# Mutations at the interface of a nanobody and a putative pre-16S rRNA nuclease

A helical phenylalanine, with methionine and valine side chains nearby, marks the site studied here on a putative pre-16S rRNA nuclease from Bacillota. The binder is a 118-residue nanobody. All structures and outcomes are computed from predicted interfaces rather than measured.

Target sequence: MRILGLDVGSRTIGVACSDPLLLTAQGMETIRRQSQKKDFARLKEIIKEKDVHRVVVGKPRHMNGDYSENMEKIEQFVSELKKVLPEMEFVYWDERLTTVMATQVLMEGNVRREKRKQFVDKMAAVLILQNYLDAQGG

Starting nanobody: QVQLVESGGGLVQPGGSLRLSCVDSRSISHRYIMNWYRQAPGKERELVAALLTDGTTFYADSVKGRFTISRDNAKNTVYLQMRDLKPEDTAVYYCNLLDLRTAKFSPWGQGTQVTVSS

This is the structural model for those sequences.
């Protein structure tokens, strides 16, 4: 029984998966979005292969709590995914802390602004899922 | 608490190699982003490499292709393998961890001096 973490973007879906003991997150892949049918087919394959019972989806908010256009698109994505995975549990998870963590590493080392985004994007699904797992006790 | 000790620095000629080590008194493998930074006199601290829990890596452009970050979980050690060293690599190198639960860095160690000169 594993937990899947998703970072749903307009062009990509970052995917991370837990170990069976629900202790650590590991990055699996980045799905290059093509069509809803193809994107969902790949997610279903991963869910079956890894025996996934819960999906955690990053819920981006501005630090002041405002919603963004991306949040509406993420909610629509999850709504459509629920239709093809009706027995799956979905949990939204606030990604503000994980963004702070990634930014601290980069700013402490004076990483150029354009490079920061690339690093944050690489880390996003892993950090979202890891932060969720740690909040569940462990 | 996490306590980090860096070692492996020294004086080396251009083109040479060194392997830096960072040892933690406790397990560091699954809850930390592991980082190497460096600071030359009169310069700002620079992120050299980072290693995520899942093995994903980041490298500064100035060291990409020459440096490799890795870990040995059995020894609780993070390594920085440095090859083809250049005078601009001269700095004190620091190992540091970001705790994913607290979003806090470990205390900074003394670092290890790397000097590249002919």
């Amino acid at each position: 029984m594993r937990i899947l973490g998703l970072d749903v973007g307009s062009r990509t879906i970052g995917v991370a998966c837990s170990d069976p003991l629900l202790l650590t997150a590991q990055g699996m892949e980045t799905i290059r979005r093509q069509s809803q049918k193809k994107d969902f087919a790949r997610l279903k394959e991963i869910i079956k292969e890894k025996d996934v019972h819960r999906v955690v989806v990053g819920k981006p908010r501005h630090m002041n709590g405002d919603y963004s256009e991306n949040m509406e698109k993420i909610e629509q994505f999850v709504s459509e995914l629920k239709k093809v995975l009706p027995e799956m549990e979905f949990v939204y998870w606030d990604e503000r802390l994980t963004t702070v963590m990634a930014t601290q590493v980069l700013m402490e080392g004076n990483v150029r602004r354009e490079k920061r985004k690339q690093f944050v994007d690489k880390m996003a699904a892993v950090l979202i899922l890891q932060n969720y797992l740690d909040a569940q006790g462990g | 608490q996490v306590q980090l000790v860096e070692s492996g620095g020294g004086l080396v000629q251009p083109g040479g190699s060194l392997r830096l080590s960072c040892v933690d008194s406790r397990s560091i493998s699954h809850r930390y982003i592991m980082n190497w930074y460096r600071q030359a006199p009169g310069k700002e601290r620079e992120l050299v490499a980072a290693l995520l829990t899942d093995g994903t890596t980041f490298y500064a452009d100035s060291v990409k292709g020459r440096f490799t970050i890795s870990r040995d979980n059995a020894k609780n050690t993070v390594y920085l393998q440095m090859r083809d060293l250049k005078p601009e690599d001269t700095a004190v190198y620091y190992c540091n961890l970001l705790d994913l639960r607290t979003a806090k860095f470990s205390p900074w160690g003394q670092g290890t001096q790397v000097t590249v000169s002919s």

Numbering is sequential along each chain and follows no antibody scheme. All mutations are in the binder, and each candidate is compared with the parent, the best design so far.

## Phe58 to Ser and Leu98 to Ile

Phe58 in CDR2 rests against target Val111 and Phe119, and Leu98 in CDR3 against target Met101 and Val105. Mutating them to Ser and Ile is predicted to leave the nanobody binding far less tightly, so the starting design stays. The candidate cannot be placed reliably on the target. Lost hydrophobic packing is a plausible cause, but the two effects cannot be separated.

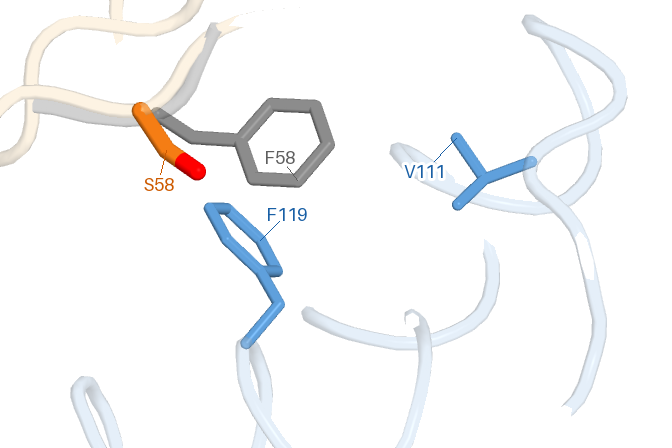
Phe58 to Ser, overlaid on the parent's pose, with the old side chain gray, the new one orange, and target Val111 and Phe119 blue. Here and below, any dashes link polar atoms that lie close in one sampled model; the text goes by what most predictions agree on, which may be fewer bonds.

## Gly55 to Thr

Gly55 in CDR2 has no stable contact with the target. Given Thr here, the model expects improved binding, and the candidate becomes the parent. Thr55 only grazes target Gln26 and Gly27, while binder Asp54 loses its contacts with both. The contacts do not explain the gain, though replacing a flexible glycine may steady the loop.

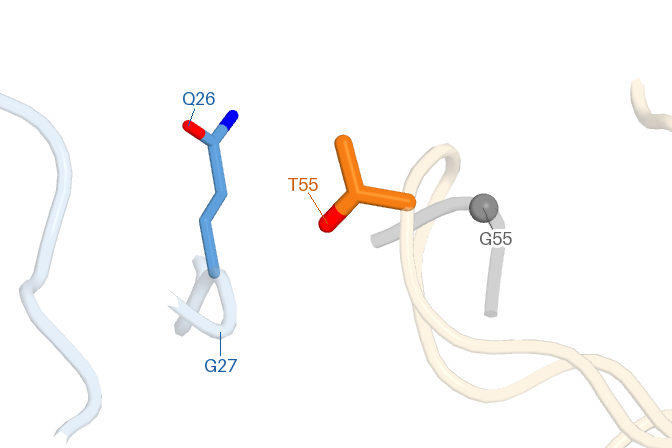
Gly55 to Thr, with target Gln26 and Gly27.

## Arg31 to Lys

In this parent, Arg31 of CDR1 just reaches target Asp134. Lys makes the predicted interaction neither stronger nor weaker and is not retained. It brushes target Leu23, Gln130 and Asp134 and preserves the positive charge, which may be all that such a light contact needs.

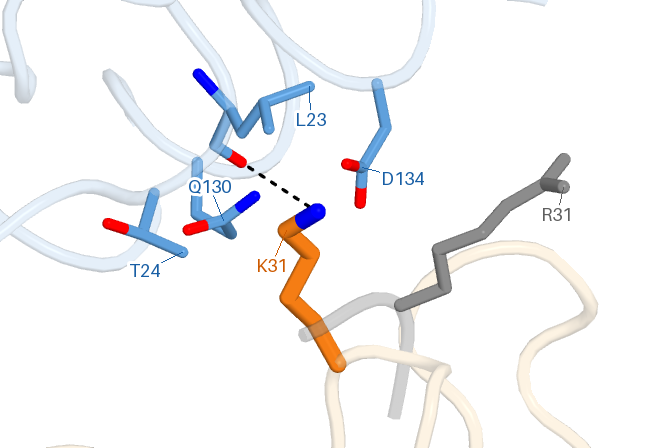
Arg31 to Lys, with target Leu23, Thr24, Gln130 and Asp134.

## Ile33 to Asp, Leu98 to Trp and Arg101 to Ile

Ile33 in CDR1 lies against target Val105 and Leu127. In CDR3, Leu98 meets target Met101 and Val105, while Arg101 has no consistent partner. The triple mutation counts as a large loss for predicted binding and is discarded. No dependable pose emerges. Asp33 would put a charge against a hydrophobic surface and Trp98 may be too bulky, so either could contribute.

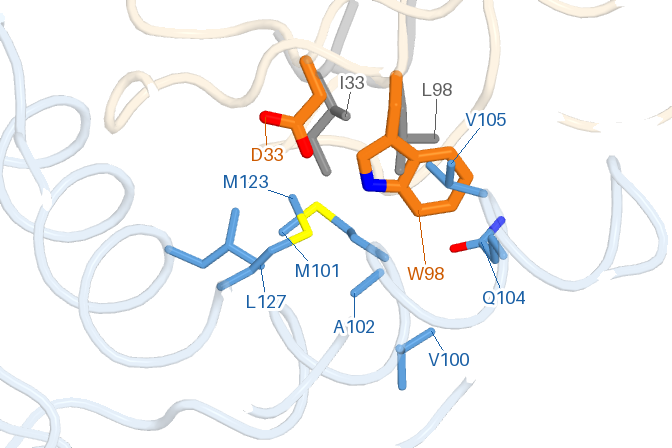
Leu98 to Trp and Ile33 to Asp, overlaid on the parent's pose, near target Met101, Gln104, Val105, Met123 and Leu127.

## Thr55 to Val, Thr56 to Trp and Phe105 to Asn

In CDR2, Thr55 skims target Gln26 and Gly27, and Thr56 contacts target Val126. Phe105 in CDR3 covers target Gln104, Val105 and Glu108. With all three replaced, the nanobody is expected to bind much less tightly, and the parent stands.

Val55 and Trp56 keep their predecessors' contacts, but Asn105 trades broad packing for a hydrogen bond to target Glu108. Binder Trp108 also loses its packing against that glutamate. Removal of the Phe105 ring is the likeliest cause, although it is not tested alone.

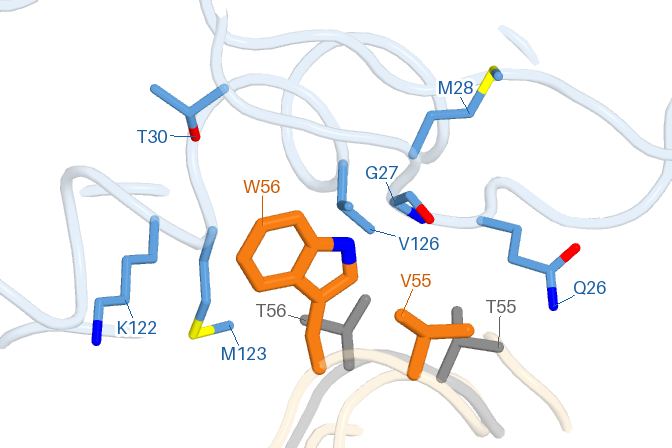
Thr56 to Trp and Thr55 to Val, near target Gln26, Gly27, Lys122, Met123 and Val126.

## Asp54 to Gly

Asp54 in CDR2 makes no lasting target contact in this parent. With Gly in its place, computed binding holds steady, and Asp is kept. Gly54 does not engage the target either, suggesting that the side chain contributes little in this setting.

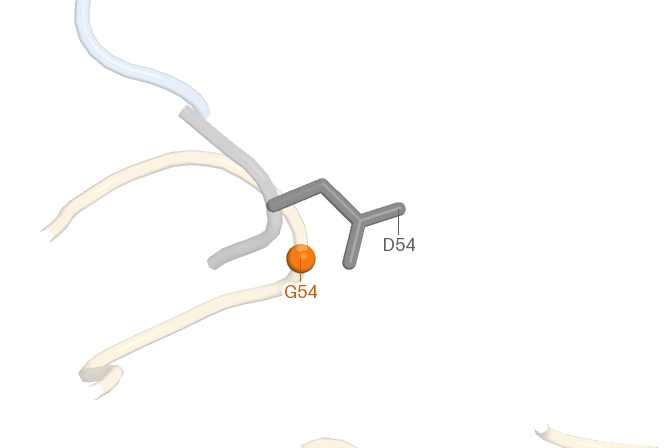
Asp54 to Gly, with no target residue near enough to show.

## Tyr59 to Met and Leu98 to Tyr

Tyr59 in CDR2 has no stable target contact, whereas Leu98 sits on target Met101 and Val105. Relative to the parent, the two mutations make the predicted interaction stronger, and both are carried forward.

Tyr98 keeps the leucine's contacts and adds packing and a hydrogen bond with target Gln104. Met59 only brushes target Phe119, although neighboring binder residues Thr57 and Phe58 gain packing. Tyrosine plausibly suits this helix because its ring covers hydrophobic side chains while its hydroxyl can pair with an amide.

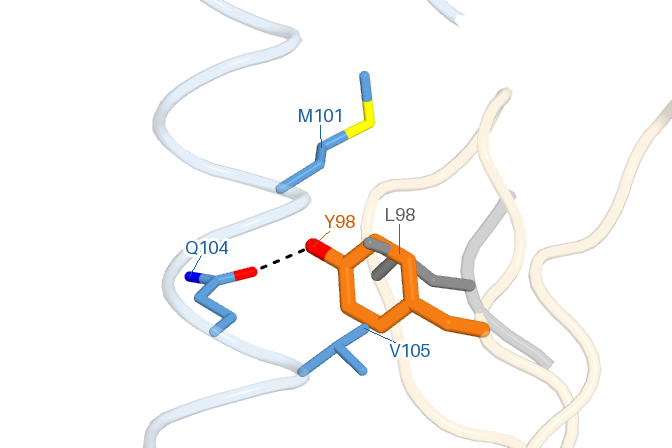
Leu98 to Tyr, with target Met101, Gln104 and Val105.

## Thr53 to Gly, Met59 to Tyr and Ser106 to Ala

Thr53 in CDR2 hydrogen-bonds to the backbone of target Ala25, Met59 grazes target Phe119, and Ser106 in CDR3 has no regular partner. This set, which restores Tyr59, counts as a gain for predicted binding and gives the new parent.

Gly53 lightly touches target Ala25 and Gln26, while Tyr59 and Ala106 make no firm contact. Elsewhere, binder Arg31, Ile33 and Leu47 gain packing with target Asp134, Leu127 and Phe119, respectively, as some other contacts lapse. Glycine may let the loop settle differently, but no single mutation can be credited.

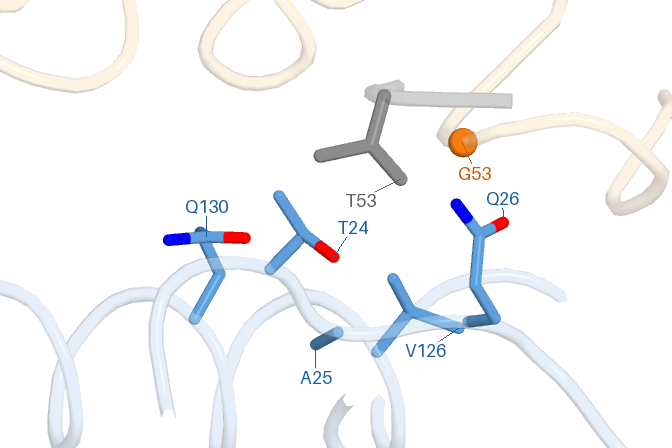
Thr53 to Gly, with target Thr24, Ala25, Gln26, Val126 and Gln130.

## Phe58 to Tyr and Tyr98 to Arg

Phe58 leans on target Phe119, and Tyr98 spans target Met101, Gln104 and Val105. The paired mutations leave the modelled complex far less tightly bound and are dropped.

Tyr58 additionally reaches target Val111 and Lys115. Arg98 still hydrogen-bonds to target Gln104 but no longer packs against it. These contacts hardly explain so large a loss, which may reflect the cost of burying a charge beside target Met101 and Val105.

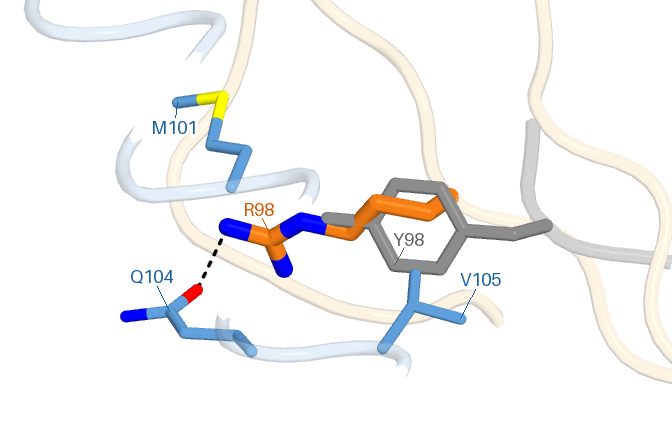
Tyr98 to Arg, with target Met101, Gln104 and Val105.

## Ala50 to Ser

Ala50 in CDR2 abuts target Phe119. Given Ser, the model expects essentially unaltered binding, and Ala remains. Ser50 meets the same ring, so this position appears to accept a small side chain with or without a hydroxyl.

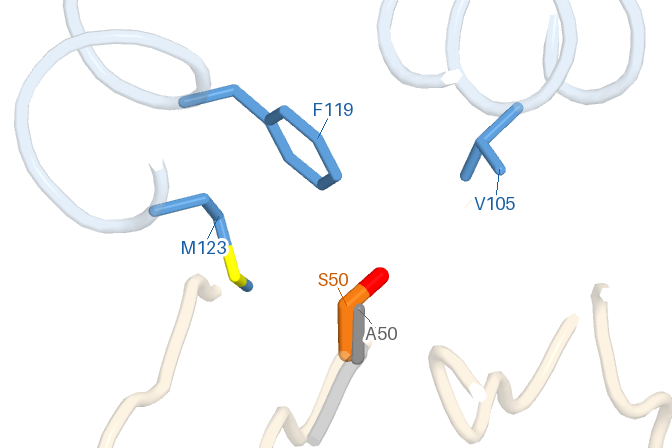
Ala50 to Ser, with target Val105, Phe119 and Met123.

## Arg31 to Glu, Thr55 to Leu and Tyr98 to Ile

Arg31 now forms a salt bridge with target Asp134 and a hydrogen bond to the backbone of target Gly138. Thr55 skims target Gln26 and Gly27, and Tyr98 covers target Met101, Gln104 and Val105. With the three mutations, predicted binding deteriorates sharply, and none is kept.

Glu31 disengages, probably repelled by target Asp134, while Leu55 contacts target Lys122. Ile98 loses the hydrogen bond to target Gln104 and the packing with target Val105. Both the charge reversal and the smaller side chain at position 98 could be responsible.

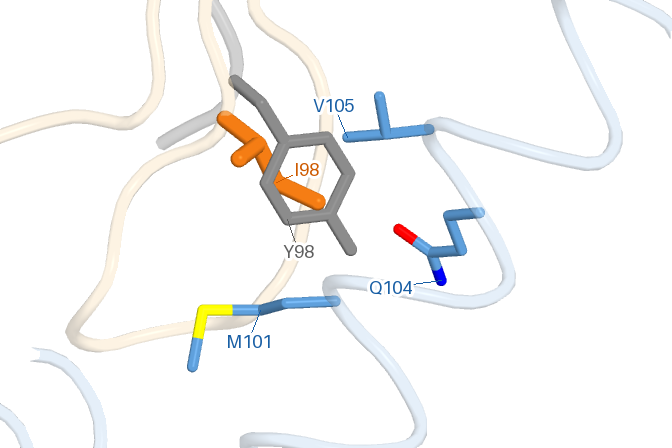
Tyr98 to Ile, with target Met101, Gln104 and Val105.

## His30 to Thr, Phe58 to Asn and Phe105 to Lys

His30 in CDR1 touches target Thr24 and hydrogen-bonds to the backbone of target Leu23. Phe58 meets target Phe119, and Phe105 lies across target Gln104, Val105 and Glu108. Together, the mutations make the computed interaction much weaker, so the parent is unchanged.

Thr30 loses the hydrogen bond, Asn58 still contacts target Phe119, and Lys105 retains only target Glu108. The salt bridge from binder Arg45 to that glutamate also disappears. Exchanging two aromatic rings for polar groups probably leaves hydrophobic surface poorly covered.

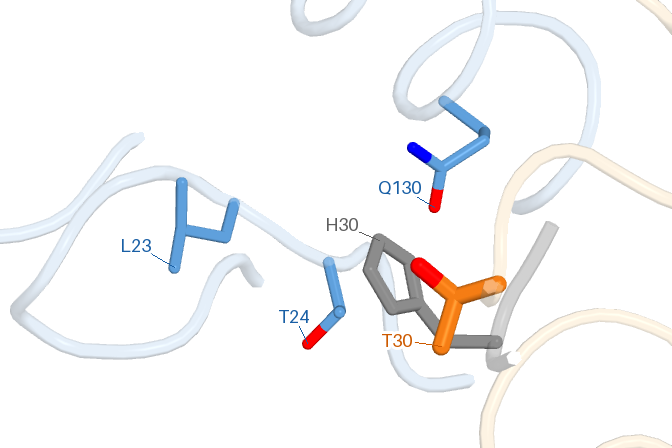
His30 to Thr, with target Leu23, Thr24 and Gln130.

## Thr57 to Gln

Thr57 in CDR2 hydrogen-bonds through its backbone to target Lys122. Gln counts as a loss for predicted binding and is rejected. The backbone bond survives, so the contacts offer no explanation. The β-branched threonine may support the local conformation better.

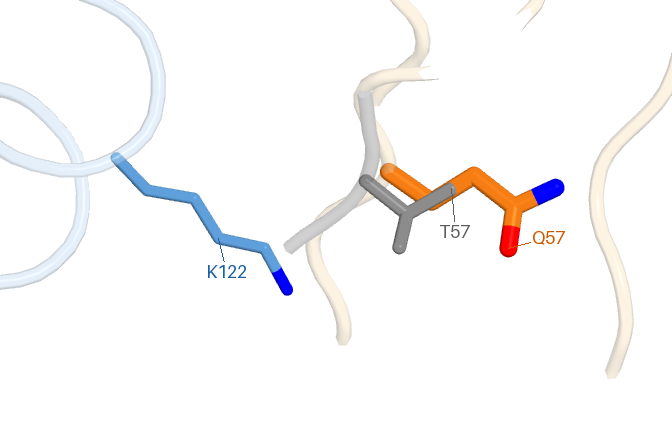
Thr57 to Gln, with target Lys122.

## Arg31 to Ser, Thr56 to Ser and Tyr98 to Phe

Arg31 engages target Asp134 and Gly138, Thr56 rests on target Met123 and Val126, and Tyr98 hydrogen-bonds to target Gln104. These mutations are predicted to leave the nanobody binding less tightly and are not adopted.

Ser31 replaces the salt bridge to target Asp134 with a hydrogen bond, and Ser56 makes only glancing contacts. Phe98 preserves the ring's packing but lacks the hydrogen bond. Each mutation trims an interaction, so the cost may be shared.

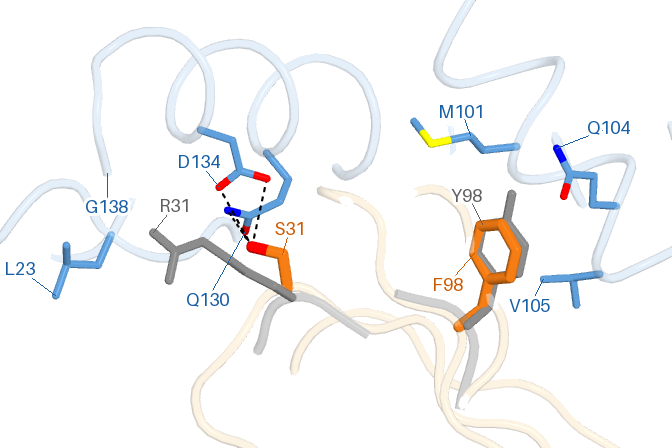
Tyr98 to Phe and Arg31 to Ser, near target Met101, Gln104, Val105, Asp134 and Gly138.

## Thr56 to Ser and Tyr98 to Phe

This candidate keeps Arg31 and changes only Thr56, beside target Met123 and Val126, and Tyr98, beside target Met101, Gln104 and Val105. The model again expects diminished binding, and the parent stays.

Ser56 makes only light contacts and Phe98 has no hydrogen bond, as before. A loss therefore occurs even with Arg31 intact, pointing to the Thr56 methyl group, the Tyr98 hydroxyl or both.

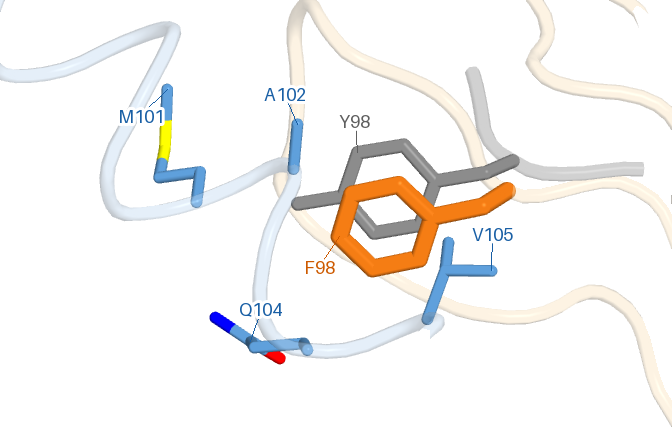
Tyr98 to Phe, with target Met101, Ala102, Gln104 and Val105.

## Phe58 to Val and Leu100 to Phe

Phe58 contacts target Phe119, and Leu100 in CDR3 contacts target Met101 and Leu127. With both mutated, predicted binding holds roughly steady, and the parent is retained.

Both new side chains keep those partners, and Phe100 adds target Thr98, while binder Leu47 and Ala50 lose their packing with target Phe119. The two positions seem to tolerate other hydrophobic residues, although opposing effects could be cancelling.

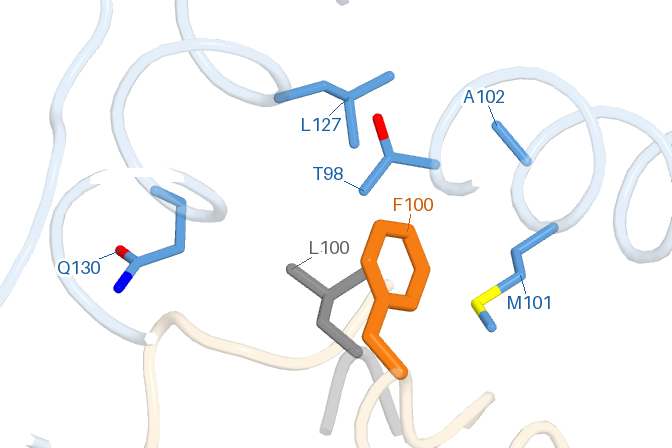
Leu100 to Phe, with target Thr98, Met101, Ala102, Leu127 and Gln130.

## The design with Gly53, Thr55, Tyr98 and Ala106

The best design carries Thr53 to Gly, Gly55 to Thr, Leu98 to Tyr and Ser106 to Ala. It is predicted to bind far better than the starting nanobody, and its interface is modelled with confidence.

Final nanobody: QVQLVESGGGLVQPGGSLRLSCVDSRSISHRYIMNWYRQAPGKERELVAALLGDTTTFYADSVKGRFTISRDNAKNTVYLQMRDLKPEDTAVYYCNLYDLRTAKFAPWGQGTQVTVSS

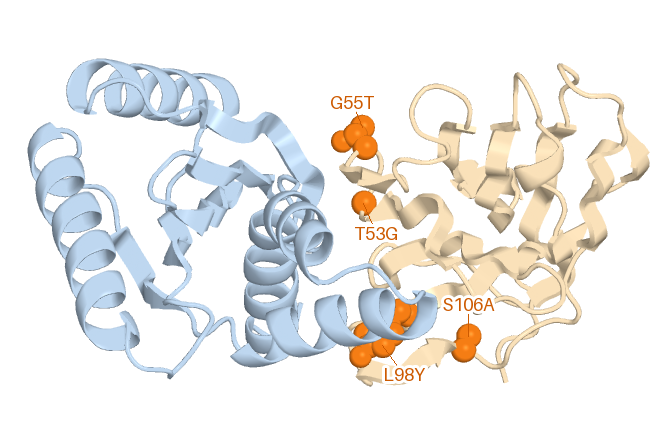
The final complex, with the target pale blue, the binder pale orange and the side chains that differ from the start as orange spheres.

## What the predictions favor

The predictions favor hydrophobic cover for the target's helices, edged with matching polar groups. Binder Tyr98 and Phe105 supply aromatic packing around target Gln104 and Val105, and the tyrosine adds a hydrogen bond. Target Phe119 is met by binder Leu47, a small residue at position 50 and a hydrophobic one at 58. Binder Ile33, Leu52, Thr56 and Leu100 cover the patch formed by target Met123, Val126 and Leu127.

In CDR2, threonine is favored at positions 55 and 57, while Gly53 is supported only as part of a combination. Binder Arg31, Arg45 and Asp61 form salt bridges with target Asp134, Glu108 and Lys115, respectively, although the two framework positions are never varied.

The changes to avoid, inferred mostly from combined mutations, are acidic residues at binder positions 31 and 33, polar replacements for Phe58 and Phe105, a smaller side chain at 56, Gln at 57, and any residue at 98 that gives up tyrosine's pairing of an uncharged ring with a hydroxyl.